# Nanobody variants against the cell fate regulator YlbF

The target is YlbF (YheA/YmcA/DUF963 family) from Thermoactinomycetaceae.

Target sequence: MNPYDKAHELARALTDSEELTALLEAKRLVEQDPNDKLLMESFRQKQMEMSTYQMQGTEPSKELTEEWTKLVTEVSGKPNLAQYLEAEGRVGQLMQDINRILAAPFEELNDSDQG

Starting nanobody, numbered sequentially along the chain: QVQLVESGGGLVQAGGSLRLSCAVSGRILSGSSFGWFRQAPGKEREFVATISWRFGVALYADSVKGRFTISRDTAKNMVFLQMNSLKIEDTALYYCAVRNTNSWVIREDEKDYDYWGQGTQVTVSS

Predicted complex (target, then binder):
């Protein structure tokens, strides 16, 4: 049994997963409403800005924190947007778990080769 | 997976202040949020406040807005509730809870929280 056959099996399992199925449905609902689409785009732009602070472990300005608070509160109060963000988070977690599994065979190589 | 332990409850006179602490252990995702809930005898458990873990986005129930402040210390894995201007109706068992998620979405409904502490009693006397 070779890795390519198993990778294709994994891709089919992902396609049928509860996590990806829920994300695709949630995306469809958001895309049907122009106002939800615009708000989600604004949220993603701000999320991208906030990600630099997350990566650096630094604190954003008070003004930026207030803008983030307002957007997070607004999207959390919109059922379709909240559902989409929740589903996206679950797919992200699923992919992190799968990547951890895929990385495991290579850990011996890294540990022994750090001389 | 995630464990929460509340402390800091006690007896306090009306108008007084008390600070609750929630010690957090386990793996906390950046998009997670923590909540304080309370339950008075014979009543349903109700939302008090929530705070997002990474950036400190906070929301409050109307009944405590302006009197209570939720905060967190990510370096010490702690969540706090500073309660000022306490009233007799604030008497309750206070619970810390977490939504351990990557979504950034904040929630006020107790059913959306995954892990709970045992609670700490706050009693406000006249």
């Amino acid at each position: 049994m070779n890795p390519y056959d198993k990778a294709h099996e994994l891709a089919r399992a992902l396609t049928d997963s509860e996590e990806l199925t829920a994300l695709l449905e949630a995306k469809r609902l958001v895309e049907q409403d122009p106002n939800d689409k615009l708000l989600m785009e604004s949220f993603r732009q701000k999320q991208m800005e906030m990600s630099t602070y997350q990566m650096q472990g630094t604190e954003p300005s008070k003004e930026l924190t207030e803008e983030w608070t307002k957007l997070v509160t607004e999207v959390s109060g919109k059922p379709n947007l909240a559902q989409y963000l929740e589903a996206e988070g679950r797919v992200g977690q699923l992919m992190q778990d799968i990547n951890r599994i895929l990385a495991a065979p290579f850990e011996e190589l890294n540990d022994s080769d750090q001389g | 997976q995630v464990q929460l332990v509340e402390s800091g409850g006690g007896l306090v006179q009306a108008g007084g202040s008390l600070r609750l602490s929630c010690a957090v252990s386990g793996r906390i995702l950046s998009g997670s949020s923590f909540g304080w809930f309370r339950q008075a005898p014979g009543k349903e458990r109700e939302f008090v406040a929530t705070i997002s873990w990474r950036f400190g986005v906070a929301l409050y129930a109307d009944s405590v807005k302006g009197r209570f402040t939720i905060s967190r210390d990510t370096a010490k894995n702690m969540v706090f509730l500073q309660m000022n201007s306490l009233k007799i109706e604030d008497t309750a068992l206070y619970y810390c809870a977490v939504r351990n998620t990557n979504s950034w979405v904040i929630r006020e409904d107790e059913k959306d929280y995954d892990y709970w502490g045992q609670g700490t009693q706050v009693t406000v006397s006249s």

Every structure and binding effect here is computed, and none has been measured.

## 1. V57->E

Binder V57, in CDR2, packs against target T69 and V72. With glutamate there, predicted binding is weaker, so the starting design remains the running best. E57 hydrogen-bonds to target W68 and keeps T69 but loses V72. A charged group probably suits this partly nonpolar patch less well than valine does.

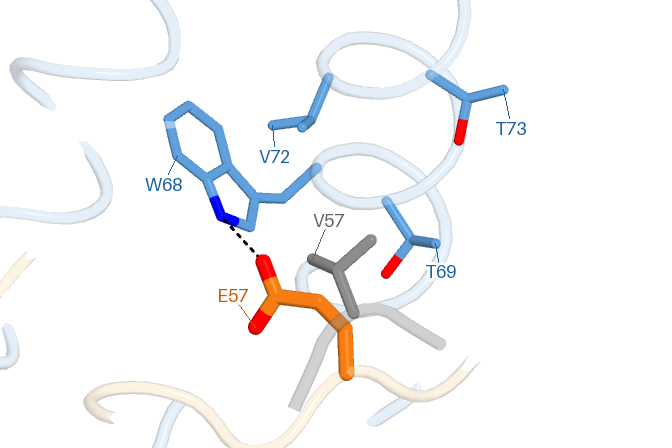
V57->E beside target W68, T69, V72 and T73, with the old side chain gray, the new one orange and target residues blue. Each close-up shows one of several predicted models, with close polar atoms joined by dashes; some don't hold up in repeat predictions, and the text doesn't count them.

## 2. R107->M

In CDR3, binder R107 forms a salt bridge with target E86. Predicted binding is stronger, and the variant becomes the running best. M107 lies against target A82, while binder T101 picks up target R90 and binder N102 loses its hydrogen bond to target Q93. The new nonpolar contact may offset the lost bridge, though several contacts shift at once.

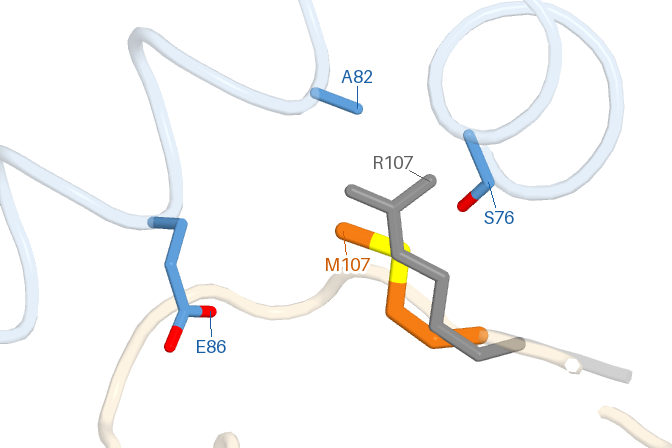
R107->M with target S76, A82 and E86.

## 3. W104->P

Binder W104, in CDR3, rests on target Q54 and W68. The mutation makes predicted binding weaker and is dropped. P104 touches a different pair, target F43 and L85. In this loop, the small ring may not make up for the broad surface of tryptophan.

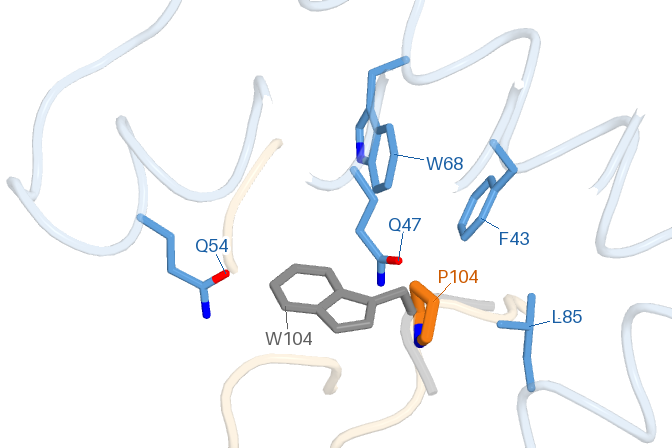
W104->P with target F43, Q47, Q54, W68 and L85.

## 4. N102->L

Binder N102, in CDR3, only grazes target G89. Predicted binding comes out far weaker, and asparagine stays. L102 reaches target G92 and Q96, while binder T101 loses target R90. The contacts do not readily explain so large a decline.

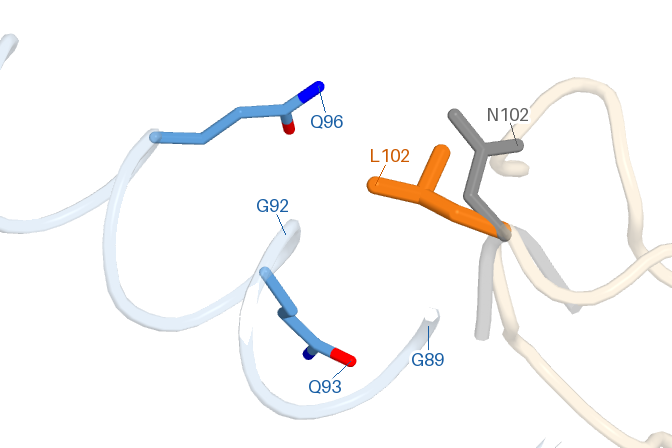
N102->L with target G89, G92, Q93 and Q96.

## 5. S30->T + F55->Y + N100->L

Binder S30, in CDR1, hydrogen-bonds to target Q54. Binder F55, in CDR2, packs against target M50, Y53, P60 and W68, and binder N100, in CDR3, has no consistent partner. Together the mutations give far weaker predicted binding and are discarded. The variant cannot be placed reliably on the target, and no single mutation can be blamed.

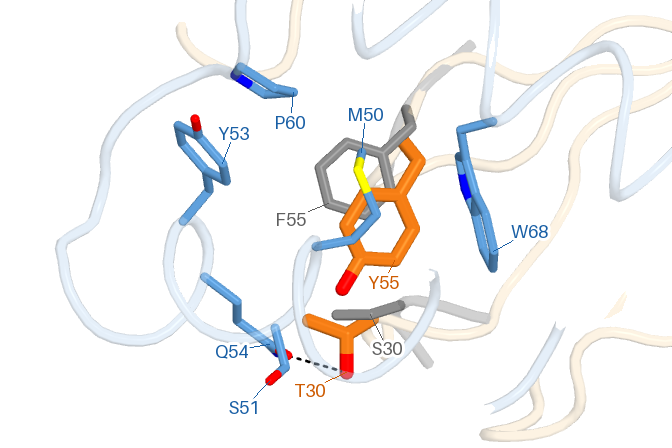
F55->Y and S30->T with target M50, S51, Y53, Q54, P60 and W68.

## 6. S103->G

Binder S103, in CDR3, sits against target E86 and hydrogen-bonds to it. With glycine, predicted binding is far weaker, so serine is retained. G103 merely brushes target L85 and G89. Removing the side chain costs the E86 contact and may also loosen the loop.

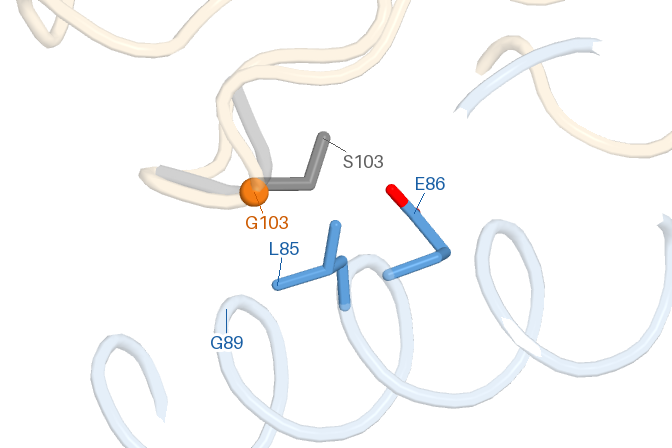
S103->G with target L85, E86 and G89.

## 7. S103->R

The same binder serine, hydrogen-bonded to target E86, now becomes arginine. Predicted binding is far weaker, and the running best is unchanged. No dependable pose emerges. Arginine could in principle pair with glutamate, but it is probably too long for a position so close to the target helix.

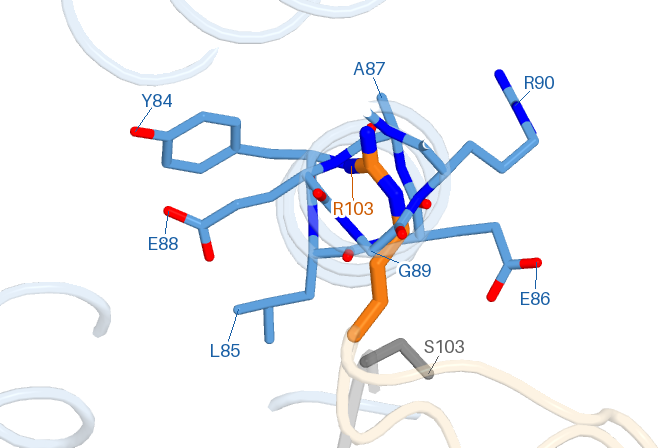
S103->R laid onto the earlier pose, with target residues Y84 through V91, including E86.

## 8. N102->L + W104->P + M107->R

Binder N102 grazes target G89, binder W104 rests on target Q54 and W68, and binder M107 touches target A82. The combination gives stronger predicted binding and becomes the running best, with all three mutations carried forward.

L102 now spreads across target G89, G92, Q93 and Q96, P104 meets target F43 and L85, and R107 restores the salt bridge to target E86. Binder R54 trades its bonds to target Y53, T58 and E59 for contact with target Q54. Leucine and proline each weakened predicted binding when tried singly alongside M107, so the gain appears to depend on context. Proline may shape the loop so that leucine can lie along the helix, but the returning arginine could matter too.

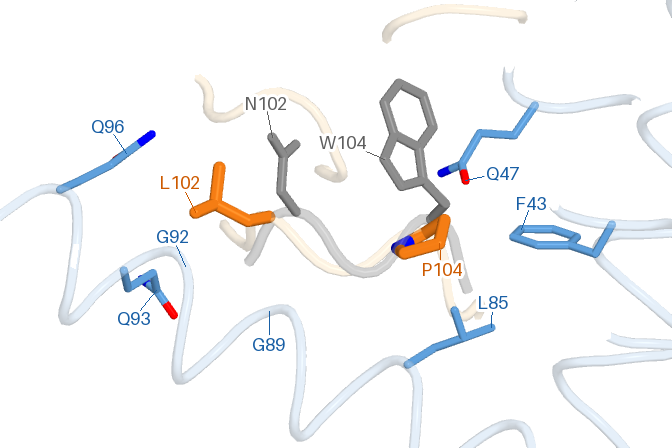
W104->P and N102->L with target F43, Q47, L85, G89, G92, Q93 and Q96.

## 9. F55->Y + I106->L + R107->P

Binder F55 packs against target M50, P60 and W68. In CDR3, binder I106 touches target V72 and makes a backbone hydrogen bond to target S76, while binder R107 pairs with target E86. Far weaker predicted binding rules this variant out. Its pose is too uncertain to read. Proline cannot form the salt bridge and may bend the loop, but its effect is not isolated.

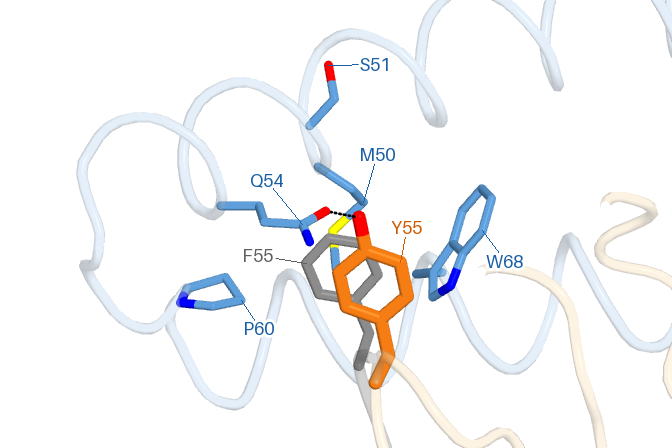
F55->Y with target M50, S51, Q54, P60 and W68.

## 10. V57->N + P104->D + R107->H

Binder V57 contacts target W68, T69 and V72, binder P104 contacts target F43 and L85, and binder R107 bridges to target E86. Predicted binding turns far weaker, and none of the mutations is kept. N57 hydrogen-bonds to target W68 and T69, D104 hydrogen-bonds to target Q47, and H107 has no lasting partner. The new polar bonds apparently cannot replace the lost nonpolar packing and salt bridge.

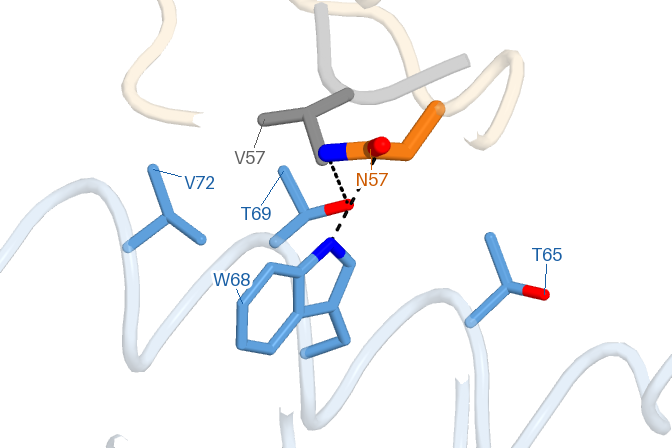
V57->N with target T65, W68, T69 and V72.

## 11. L29->I + R54->Y + S103->I

Binder L29, in CDR1, lightly touches target Q93. Binder R54, in CDR2, lies against target Q54 and hydrogen-bonds to it, and binder S103 packs against target E86. The variant is far weaker in predicted binding and is set aside. It has no reliable pose. Crowding at binder position 103 would fit the arginine result, although either of the other mutations could contribute.

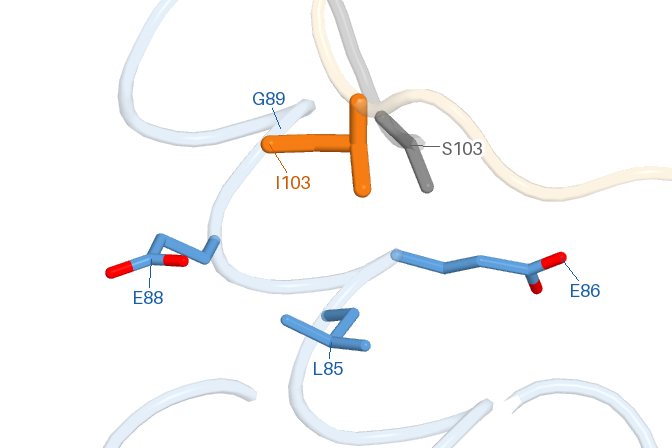
S103->I laid onto the earlier pose, with target L85, E86, E88 and G89.

## 12. F55->L

Binder F55 sits among target M50, P60 and W68. Predicted binding is essentially unchanged, and the running best keeps phenylalanine. L55 holds on to target M50 and W68 and exchanges P60 for Q54. This site seems to need nonpolar bulk more than an aromatic ring.

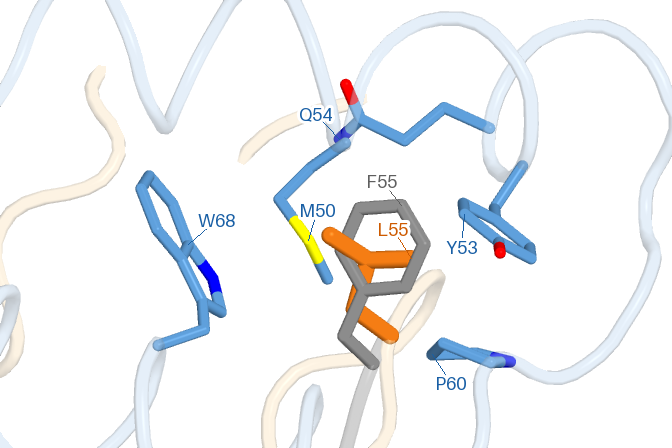
F55->L with target M50, Y53, Q54, P60 and W68.

## 13. E108->P

Binder E108, in CDR3, has no persistent contact with the target. Proline here leaves predicted binding far weaker and is not adopted. No trustworthy pose is found, so contacts offer no explanation. Proline restricts the backbone and removes an amide hydrogen, which may distort the neighboring stretch that touches the target.

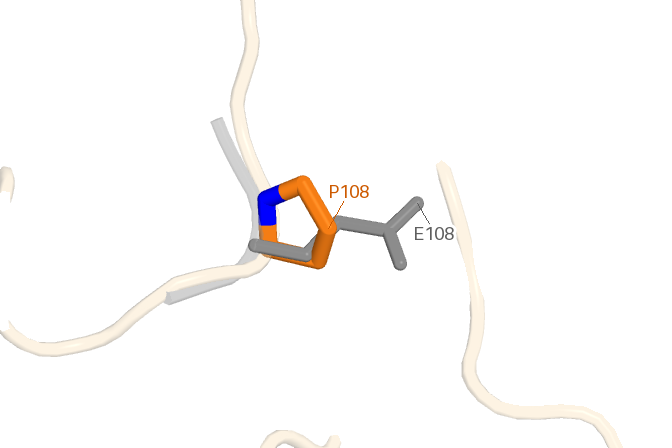
E108->P laid onto the earlier pose, with no target residue near enough to draw.

## 14. R54->N

Binder R54 packs against target Q54 and hydrogen-bonds to it. Predicted binding stays about level, so arginine remains. N54 preserves the hydrogen bond without the packing, which suggests that a polar group is enough here and that length and positive charge add little.

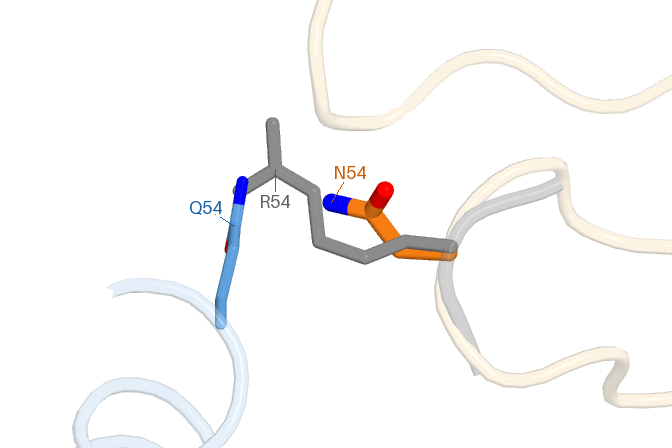
R54->N with target Q54.

## 15. I106->Y

Binder I106 touches target V72, and its backbone hydrogen-bonds to target S76. The result is far weaker predicted binding, and isoleucine stays. Y106 still reaches target V72, but the backbone bond disappears and the pose shifts. Binder F55 loses target M50, and binder R99 loses its salt bridge to target E86. New bridges to target D97 and E88 evidently do not compensate. The large ring probably pushes the loop out of position.

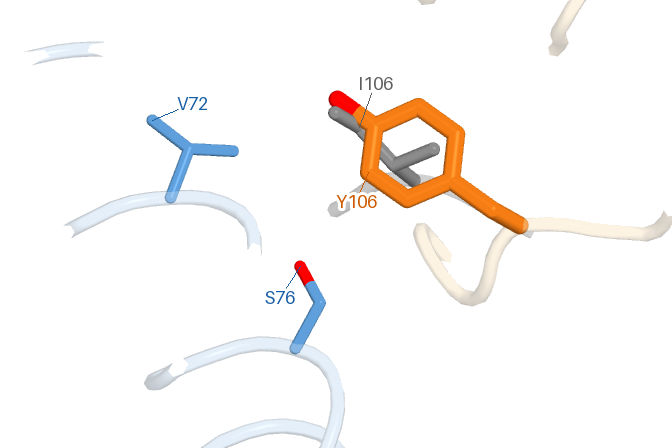
I106->Y with target V72 and S76.

## 16. L102->D + P104->F + R107->Y

Binder L102 covers target G89, G92, Q93 and Q96, binder P104 touches target F43 and L85, and binder R107 pairs with target E86. Predicted binding is far weaker for this set, which is rejected. D102 only skims target G89 and Q96, F104 turns to target W68, and Y107 makes faint contact with target E86. Lost packing and the missing salt bridge are likely causes, though their shares are unknown.

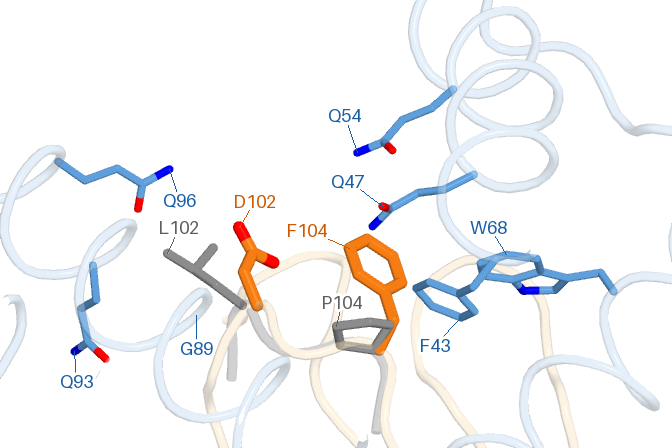
P104->F and L102->D with target F43, Q47, Q54, W68, G89, Q93 and Q96.

## 17. I106->N

Binder I106, with its contact to target V72 and backbone bond to target S76, now becomes asparagine. Predicted binding is far weaker, and the running best stands. The nanobody adopts a different pose, in which N106 has no stable target contact. Taken with the tyrosine result, this suggests the position needs a medium-sized nonpolar side chain to seat the backbone.

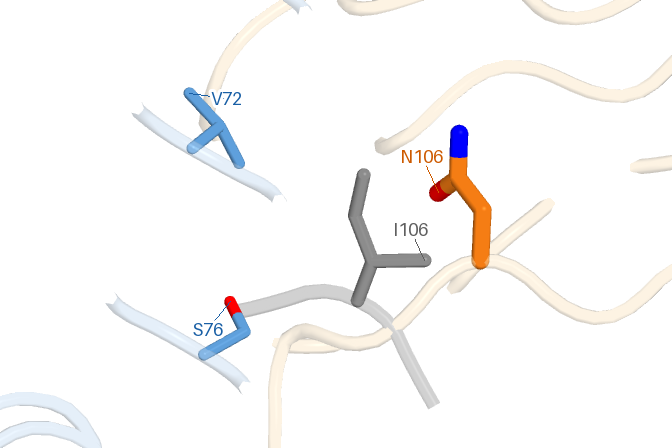
I106->N with target V72 and S76.

## The final design

The overall best is variant 8. Since position 107 returns to arginine, it differs from the start only by N102->L + W104->P. Its predicted binding is far stronger than that of the starting design, and the modelled interface is moderately confident.

Final sequence: QVQLVESGGGLVQAGGSLRLSCAVSGRILSGSSFGWFRQAPGKEREFVATISWRFGVALYADSVKGRFTISRDTAKNMVFLQMNSLKIEDTALYYCAVRNTLSPVIREDEKDYDYWGQGTQVTVSS

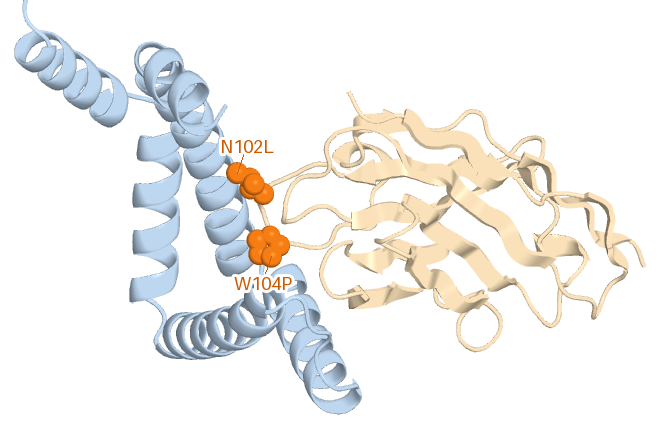
The final complex, with the target pale blue, the binder pale orange and side chains that differ from the start as orange spheres.

## What this target wants from a binder

The predictions favor a CDR3 fitted closely to the target's helices. Binder L102 lies over target G89, G92, Q93 and Q96, and binder P104 meets target F43 and L85. These two are favored together, in a loop that also carries R107. Position 103 prefers a small serine against target E86. Binder V105 packs against target S76, A82, L85 and E86, though it is never varied. Position 106 prefers isoleucine against target V72, with its backbone bonded to target S76. Binder R99 and R107 both pair with target E86, but the bridge from 107 is not always needed, since methionine is favored there in the starting loop.

In CDR2, the predictions favor phenylalanine or leucine at 55 against target M50 and W68, and valine at 57 against target T69 and V72. Either arginine or asparagine at 54 can hydrogen-bond to target Q54.

The predictions disfavor glutamate at binder position 57, glycine or arginine at 103, tyrosine or asparagine at 106, and proline at 108. Variants that swap nonpolar packing for polar groups at several positions also fare poorly, even when they gain hydrogen bonds.